Biochemist: The target is a pyridoxamine 5'-phosphate oxidase N-terminal domain-containing protein, with this sequence: MASWQEFEKEIPDLAARVVASMGKGRHKTMATLRADGSPRISGTEVEFKDGEVWIGSMPGAVKALDLRRDGRVAIHSPSDDPDDANPGAWSGDAKLSGRAVEVDDAAVLQAYGGPPGQEFHLFRIDVSEVVFTRVDEEGEHLVVDMWHEGRGRRVVRRK

Our 65-residue minibinder starts as: SFEIFRKLLYLLSEYQKENGGKKAEDVTKEEFVDFISKKMGVSKAKARYDLSLVHDDEQEGKLVQ

The two are predicted to dock like this:
Amino acid sequence: MASWQEFEKEIPDLAARVVASMGKGRHKTMATLRADGSPRISGTEVEFKDGEVWIGSMPGAVKALDLRRDGRVAIHSPSDDPDDANPGAWSGDAKLSGRAVEVDDAAVLQAYGGPPGQEFHLFRIDVSEVVFTRVDEEGEHLVVDMWHEGRGRRVVRRK
Amino acid sequence: SFEIFRKLLYLLSEYQKENGGKKAEDVTKEEFVDFISKKMGVSKAKARYDLSLVHDDEQEGKLVQ
């Protein structure tokens, strides 16, 4: 696992595209694991701040309990579609996966949460995979710009 | 960003204080959705959507299970 900051320092332009894609809307899609290992899909906000990726939850949400039990997580940017007539104008989409780590440091909780004494969950996400997908300007290739921890950056063009 | 997350945490704290220090485990989604709707000036449906970004959307009942 790498921190978002470590990834961002290594590949700042891919990180910027991911942040921009995630910022296209408030509602991101998150995958977590149920107790039996089956997938759960839920909506979430994502905060990119202070070199980290953060997920917050009100107390006792089942998706937060999933992450406490097994930190494996994936997040996809808000859904949108390329225009069939001009797919190269699409801004692309992004996803990341890794491990959520619950924060218990009082100073960090105070910086990112509600008023003093309000309970909530806060997770930092460390990444193992980051992907930005777009269509090339000519509309001829799907461009997949990806990073995997331990393998580095790779760009694939698929016709 | 955490715009909705932080807003709803502040509203929950305000709701609890206005209701005698009611614990989060005693707050239902329905009563909190009503409070969000009133305080933000949005429909209950919009309040439920906002809540779904920071809590579960598939269960009704108490905020804390």

Where do they meet?

Structural biologist: The binder's N-terminus and first helix lie along target E45 to E47, W54 to M58, and A111 to F120. Its third helix and the following loop reach target R26, H27 and M58 to K63. Every structure and outcome here is computed, with no lab measurement behind it.

Biochemist: Each step mutates the parent, the best binder so far. Binder D56 touches target A61 and V62 and hydrogen-bonds to the backbone of V62 and K63. Is D56Q predicted to be favourable or unfavourable for binding?

Structural biologist: Unfavourable. Glutamine touches target S42 instead and gives up those bonds. The short aspartate probably fits this backbone in a way the longer, neutral amide cannot. We keep D56.

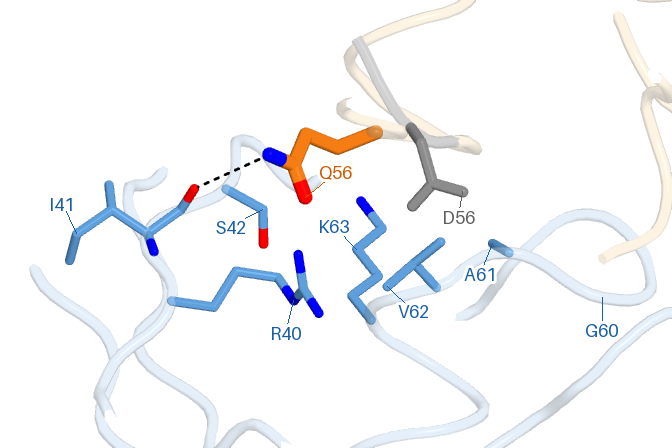
D56Q near target S42, A61, V62 and K63, with the old side chain gray, the new one orange and target residues blue. These views use one predicted model apiece and draw its polar contacts as dashes; the description keeps to bonds found in a majority of the models.

Biochemist: Binder F32, in the second helix, rests against target M58. Is F32W expected to increase affinity?

Structural biologist: No change is expected. Tryptophan also meets M58, and its larger ring finds no new partner. F32 stays.

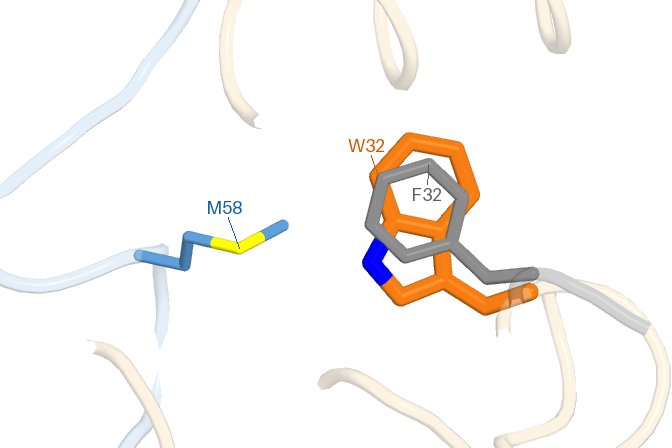
F32W beside target M58.

Biochemist: Binder L63, in the C-terminal loop, only grazes target P59 and G60. Is L63F likely to gain or lose affinity?

Structural biologist: It is predicted to gain. Phenylalanine reaches target M58, whose flexible, sulfur-containing side chain suits aromatic rings. Binder L8 also picks up M58, and binder A24 meets target P59, so better nonpolar packing around this loop is the likely reason. L63F joins the parent.

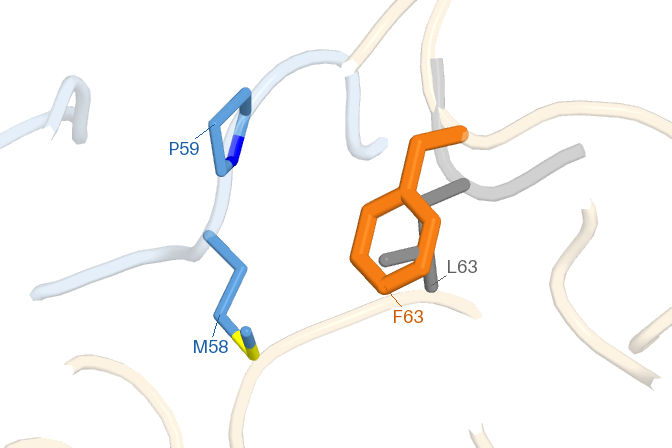
L63F with target M58 and P59.

Biochemist: Binder D56 still touches target A61 and V62 and bonds to the V62 backbone. Would you rate D56F positive, negative or null for predicted affinity?

Structural biologist: Strongly negative, most likely. The ring only brushes A61 and cannot replace the hydrogen bond. Binder S52 and H55 also lose bonds to this target loop, suggesting a wider disturbance. We keep aspartate.

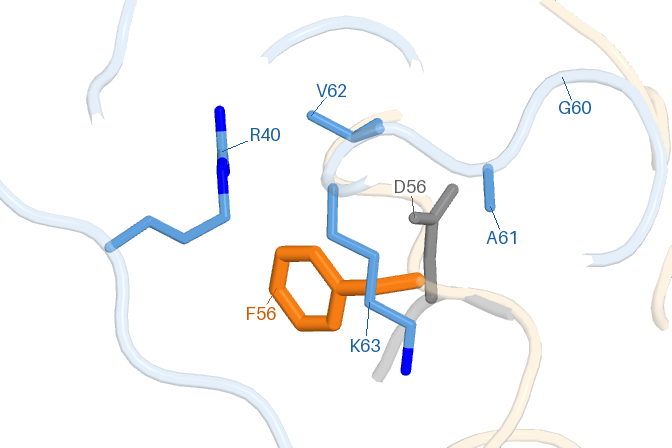
D56F near target A61, V62 and K63.

Biochemist: Binder F5, in the first helix, lies against target G56, S57 and F120, with its backbone bonded to E45. How does F5S look for binding?

Structural biologist: Very unfavourable, in the prediction. Serine keeps the backbone bond and adds another to E45, but the ring's contacts vanish. A small polar group probably leaves this nonpolar space unfilled. F5 stays.

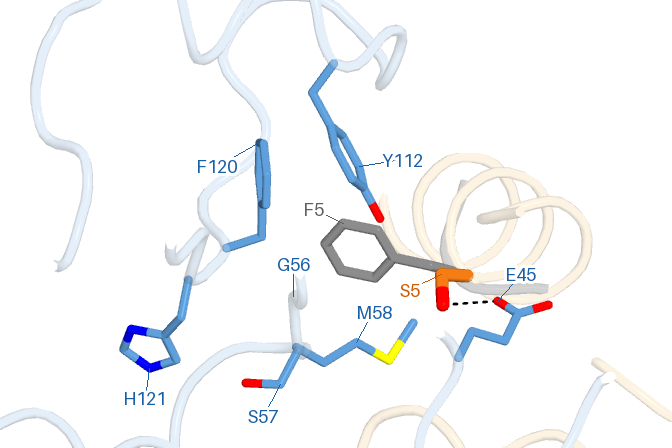
F5S among target E45, G56, S57 and F120.

Biochemist: Binder Q16, in the first helix, hydrogen-bonds to target Q118, and binder A24, in the next loop, touches target P59. Should Q16R+A24L increase affinity?

Structural biologist: Yes, an increase is expected. Arginine keeps the Q118 bond and forms a salt bridge with target E119, while leucine spans P59 and E119. Charge pairing and extra packing could each help, and I cannot separate them. Both carry forward.

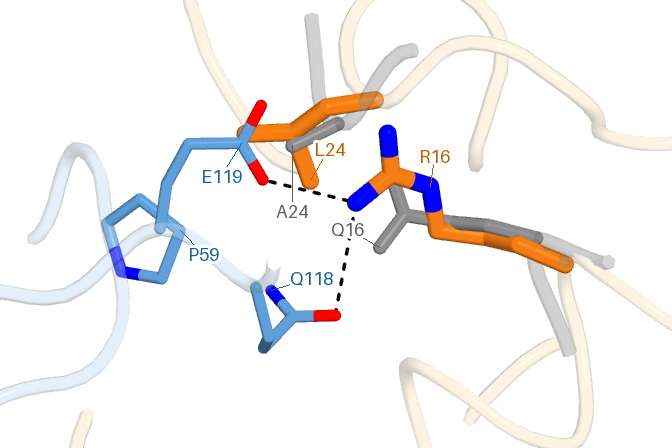
Q16R+A24L with target P59, Q118 and E119.

Biochemist: Binder F2 nestles among target E47, W54, I55, G56, Y112 and L122, its backbone bonded to E47. Does F2L gain or lose affinity?

Structural biologist: Likely neither; predicted affinity holds. Leucine loses that bond and some contacts, but keeps E47, I55 and Y112 and adds E45 and V46. A smaller hydrophobic side chain seems adequate. The parent retains F2.

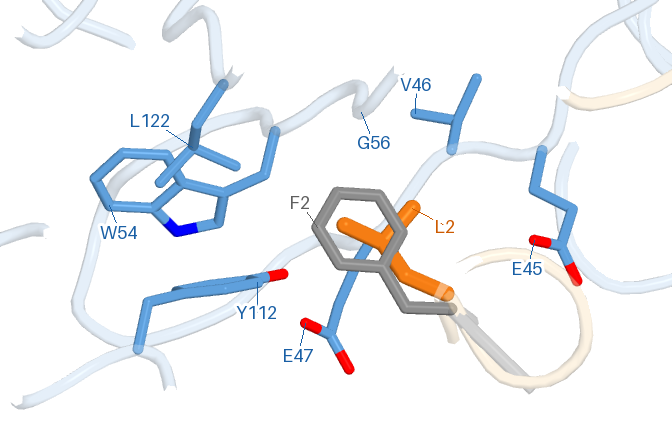
F2L among target E45, V46, E47, W54 and Y112.

Biochemist: Binder F35, in the second helix, has no consistent target contact. With F2 back in its pocket, how would you rate F2L+F35H?

Structural biologist: Null for predicted affinity, most likely. Leucine sits much as before, this time also touching target W54, and histidine stays clear of the target. Since F2L alone looks neutral, F35H apparently adds little. Neither is kept.

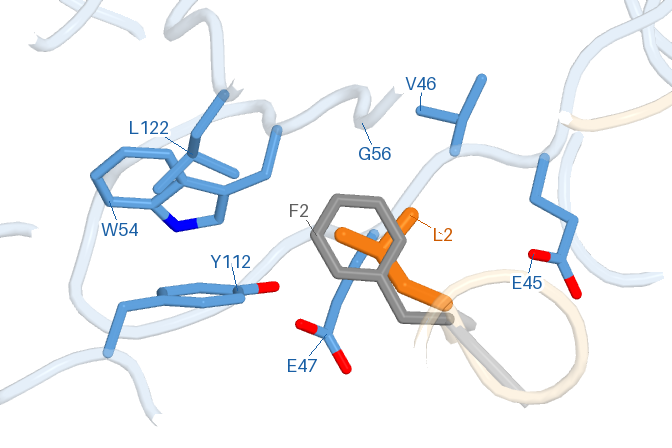
F2L with target V46, E47, W54 and Y112.

Biochemist: Next to that pocket, binder R6 lies against target Y112 and bonds to the backbone of A111 and Y112. Is changing both positions, F2S+R6I, favourable or unfavourable?

Structural biologist: It is predicted to be unfavourable. Serine hydrogen-bonds to target E47 and Y112 but gives up most of the pocket contacts. Isoleucine touches Y112 and G113, without arginine's bonds. Either loss could be responsible, and we take neither mutation.

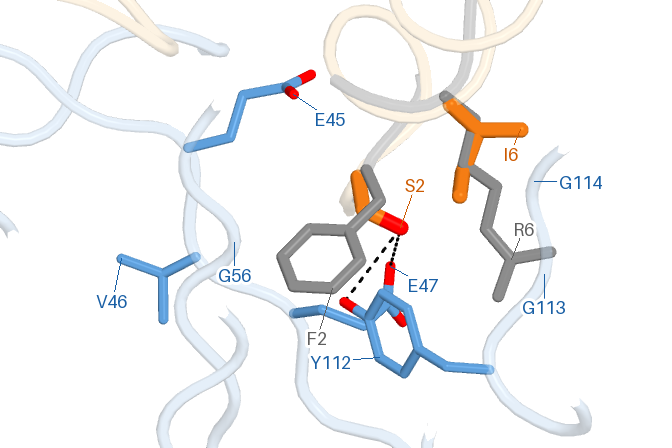
F2S+R6I with target E47, Y112 and G113.

Biochemist: Back to binder D56, against target A61 and V62. Is D56P expected to increase affinity?

Structural biologist: No; a large decrease is expected. Proline touches only target K63, and the V62 bond is gone. Its ring may also distort the binder's loop, since nearby S52 and L53 lose contacts. D56 remains.

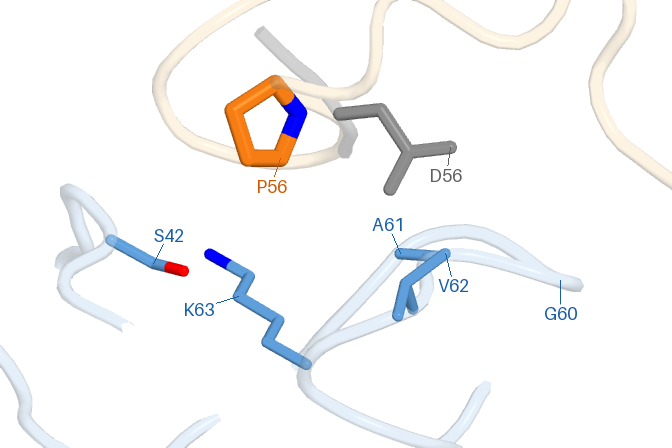
D56P near target A61, V62 and K63.

Biochemist: Binder S1 makes a backbone-to-backbone hydrogen bond with target V46, and binder L12 touches target M58 and Q118. Is S1F+L12R likely to gain or lose affinity?

Structural biologist: It is predicted to lose a great deal. The complex has no reliable arrangement, so there are no new contacts to interpret. A charge beside M58 or bulk at the N-terminus might be disruptive, but I cannot tell which. Both are dropped.

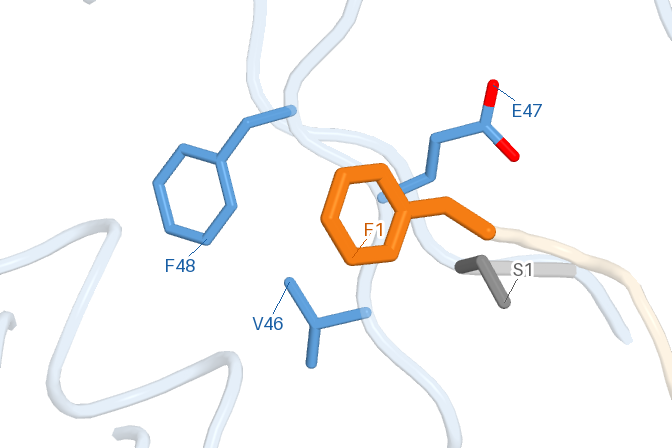
S1F near target V46, E47 and F48.

Biochemist: Binder E3 forms a salt bridge with target R26, and F5 sits against target G56, S57 and F120. Is E3N+F5I positive, negative or null?

Structural biologist: Most likely null for predicted affinity. Asparagine touches target E45 and loses the salt bridge. Isoleucine keeps G56 and S57 and adds M58 and Y112, while binder F2 shifts from target E47 toward R26. Unlike serine, isoleucine plausibly supplies enough nonpolar bulk, though opposing effects could be cancelling. The parent is unchanged.

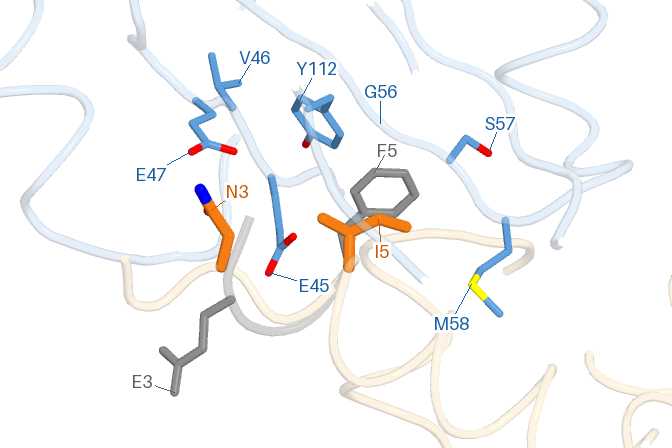
E3N+F5I with target E45, G56, S57, M58 and Y112.

Biochemist: Binder L8, in the first helix, touches target M58. Is L8F favourable or unfavourable for binding?

Structural biologist: The prediction is favourable. Phenylalanine has the same partner, and binder R6 even loses its bond to the target Y112 backbone, so the contacts alone do not explain it. Perhaps the ring covers M58 more fully. L8F enters the parent.

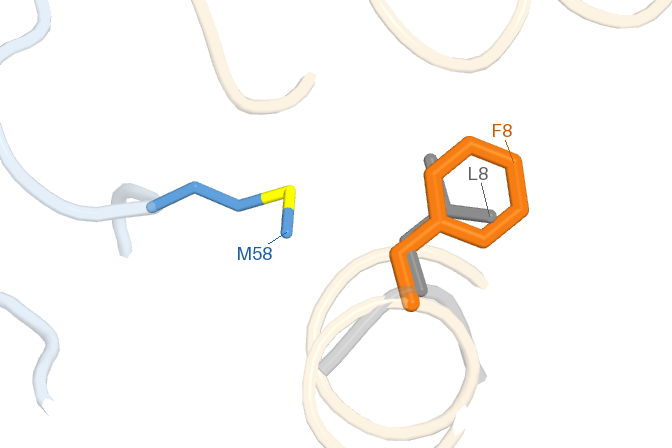
L8F beside target M58.

Biochemist: Binder D57, in the loop after the third helix, just brushes target I41. Should D57H increase affinity?

Structural biologist: No; a decrease is expected. Histidine makes no lasting target contact, and binder H55 loses its bond to target K63 while gaining one to A61. The effect may be indirect, through the loop's shape. We keep D57.

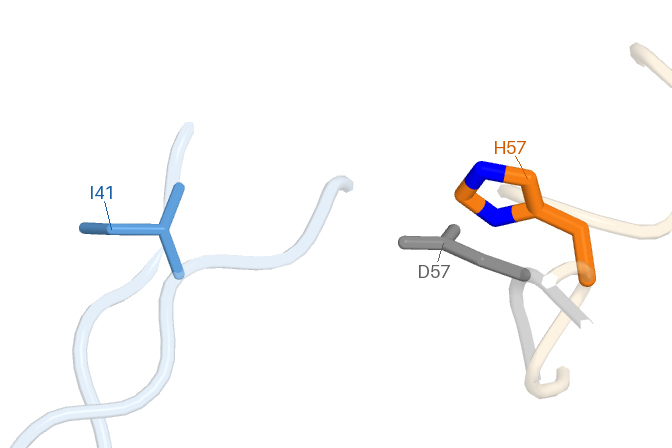
D57H near target I41.

Biochemist: Its neighbour D56 still bonds to the target V62 backbone and touches A61. Does D56M gain or lose affinity?

Structural biologist: A loss is predicted. Methionine spreads across target S42, A61, V62 and K63, but lacks the V62 bond. Every replacement so far loses that bond, which suggests it matters more than broad contact. Aspartate stays.

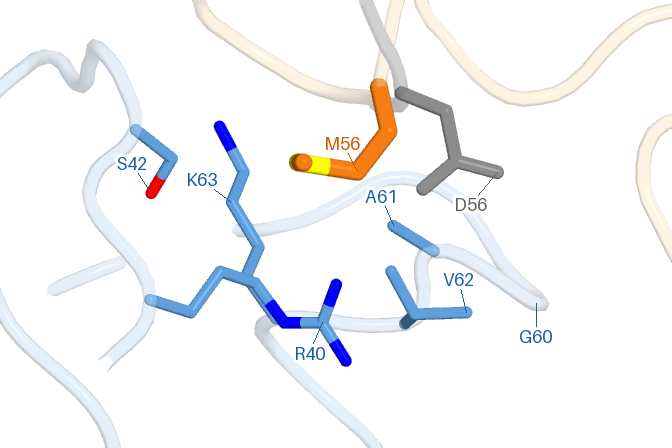
D56M with target S42, A61, V62 and K63.

Biochemist: Binder H55 touches target M58 and A61, bonds to the P59 backbone, and uses its own backbone to bond to K63. How would you rate H55M?

Structural biologist: Negative for predicted affinity, most likely. Methionine preserves the M58 and A61 contacts but neither bond, and binder V64 leaves target P59. Histidine probably helps by combining packing with a polar ring, so we retain it.

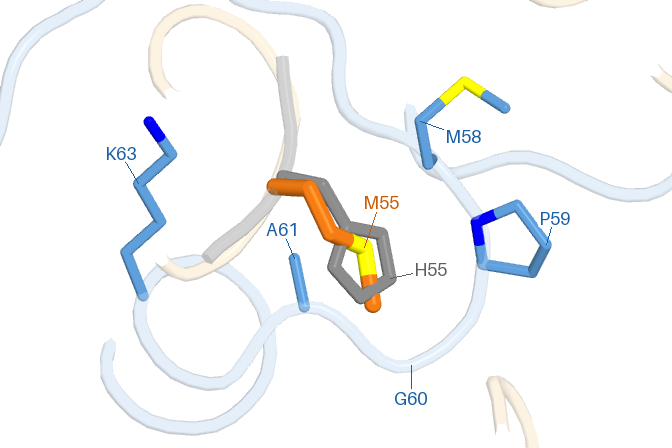
H55M with target M58, P59, A61 and K63.

Biochemist: Binder R6 now bonds to the backbone of target A111 and G113 and lies against Y112. Is R6F favourable or unfavourable?

Structural biologist: Unfavourable for predicted binding. The ring meets Y112, G113 and G114 without bonding to them, and binder L9 loses contact with both glycines. As with the isoleucine tried here, the backbone carbonyls probably miss arginine's hydrogen-bond donors. R6 stays.

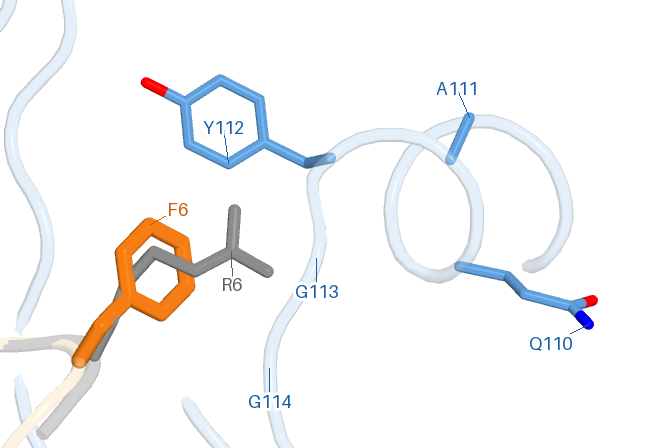
R6F with target A111, Y112, G113 and G114.

Biochemist: Binder L9, in the first helix, contacts target M58, G113, G114, Q118 and F120. Is L9N expected to increase affinity?

Structural biologist: No; it should stay about the same. Asparagine keeps only G113 and F120, but hydrogen-bonds to the G113 backbone, which may offset the lost packing. The parent keeps L9.

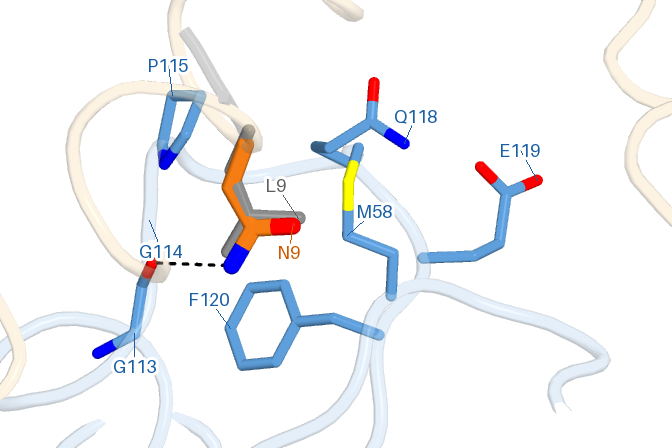
L9N among target M58, G113, G114, Q118 and F120.

Biochemist: Which design comes out best overall?

Structural biologist: The one carrying L8F+Q16R+A24L+L63F. It has a confidently modelled interface and is predicted to bind far better than the start. Its sequence is: SFEIFRKFLYLLSEYRKENGGKKLEDVTKEEFVDFISKKMGVSKAKARYDLSLVHDDEQEGKFVQ

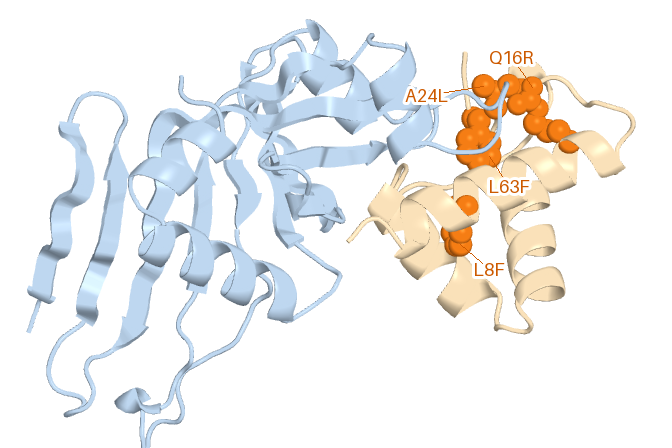
The final complex, with the target pale blue, the binder pale orange and the side chains changed from the start as orange spheres.

Biochemist: So what does this target want from a binder?

Structural biologist: The predictions favour a nonpolar cluster around target M58, with phenylalanine at binder positions 8 and 63, although enlarging F32 adds nothing. They favour hydrophobic bulk at binder position 5, against target G56 and S57, and probably at position 2, where leucine also serves. Binder R16 and L24 are favoured as a pair near target P59, Q118 and E119, while position 9 tolerates either leucine or asparagine.

Where the target offers its backbone, the predictions favour hydrogen-bonding partners: binder R6 for target A111 and G113, H55 for P59, and D56 for V62. They argue against trading those for nonpolar side chains, even ones that touch more of the target. They also disfavour glutamine at binder position 56, serine at 5, histidine at 57, and the combinations F2S+R6I and S1F+L12R.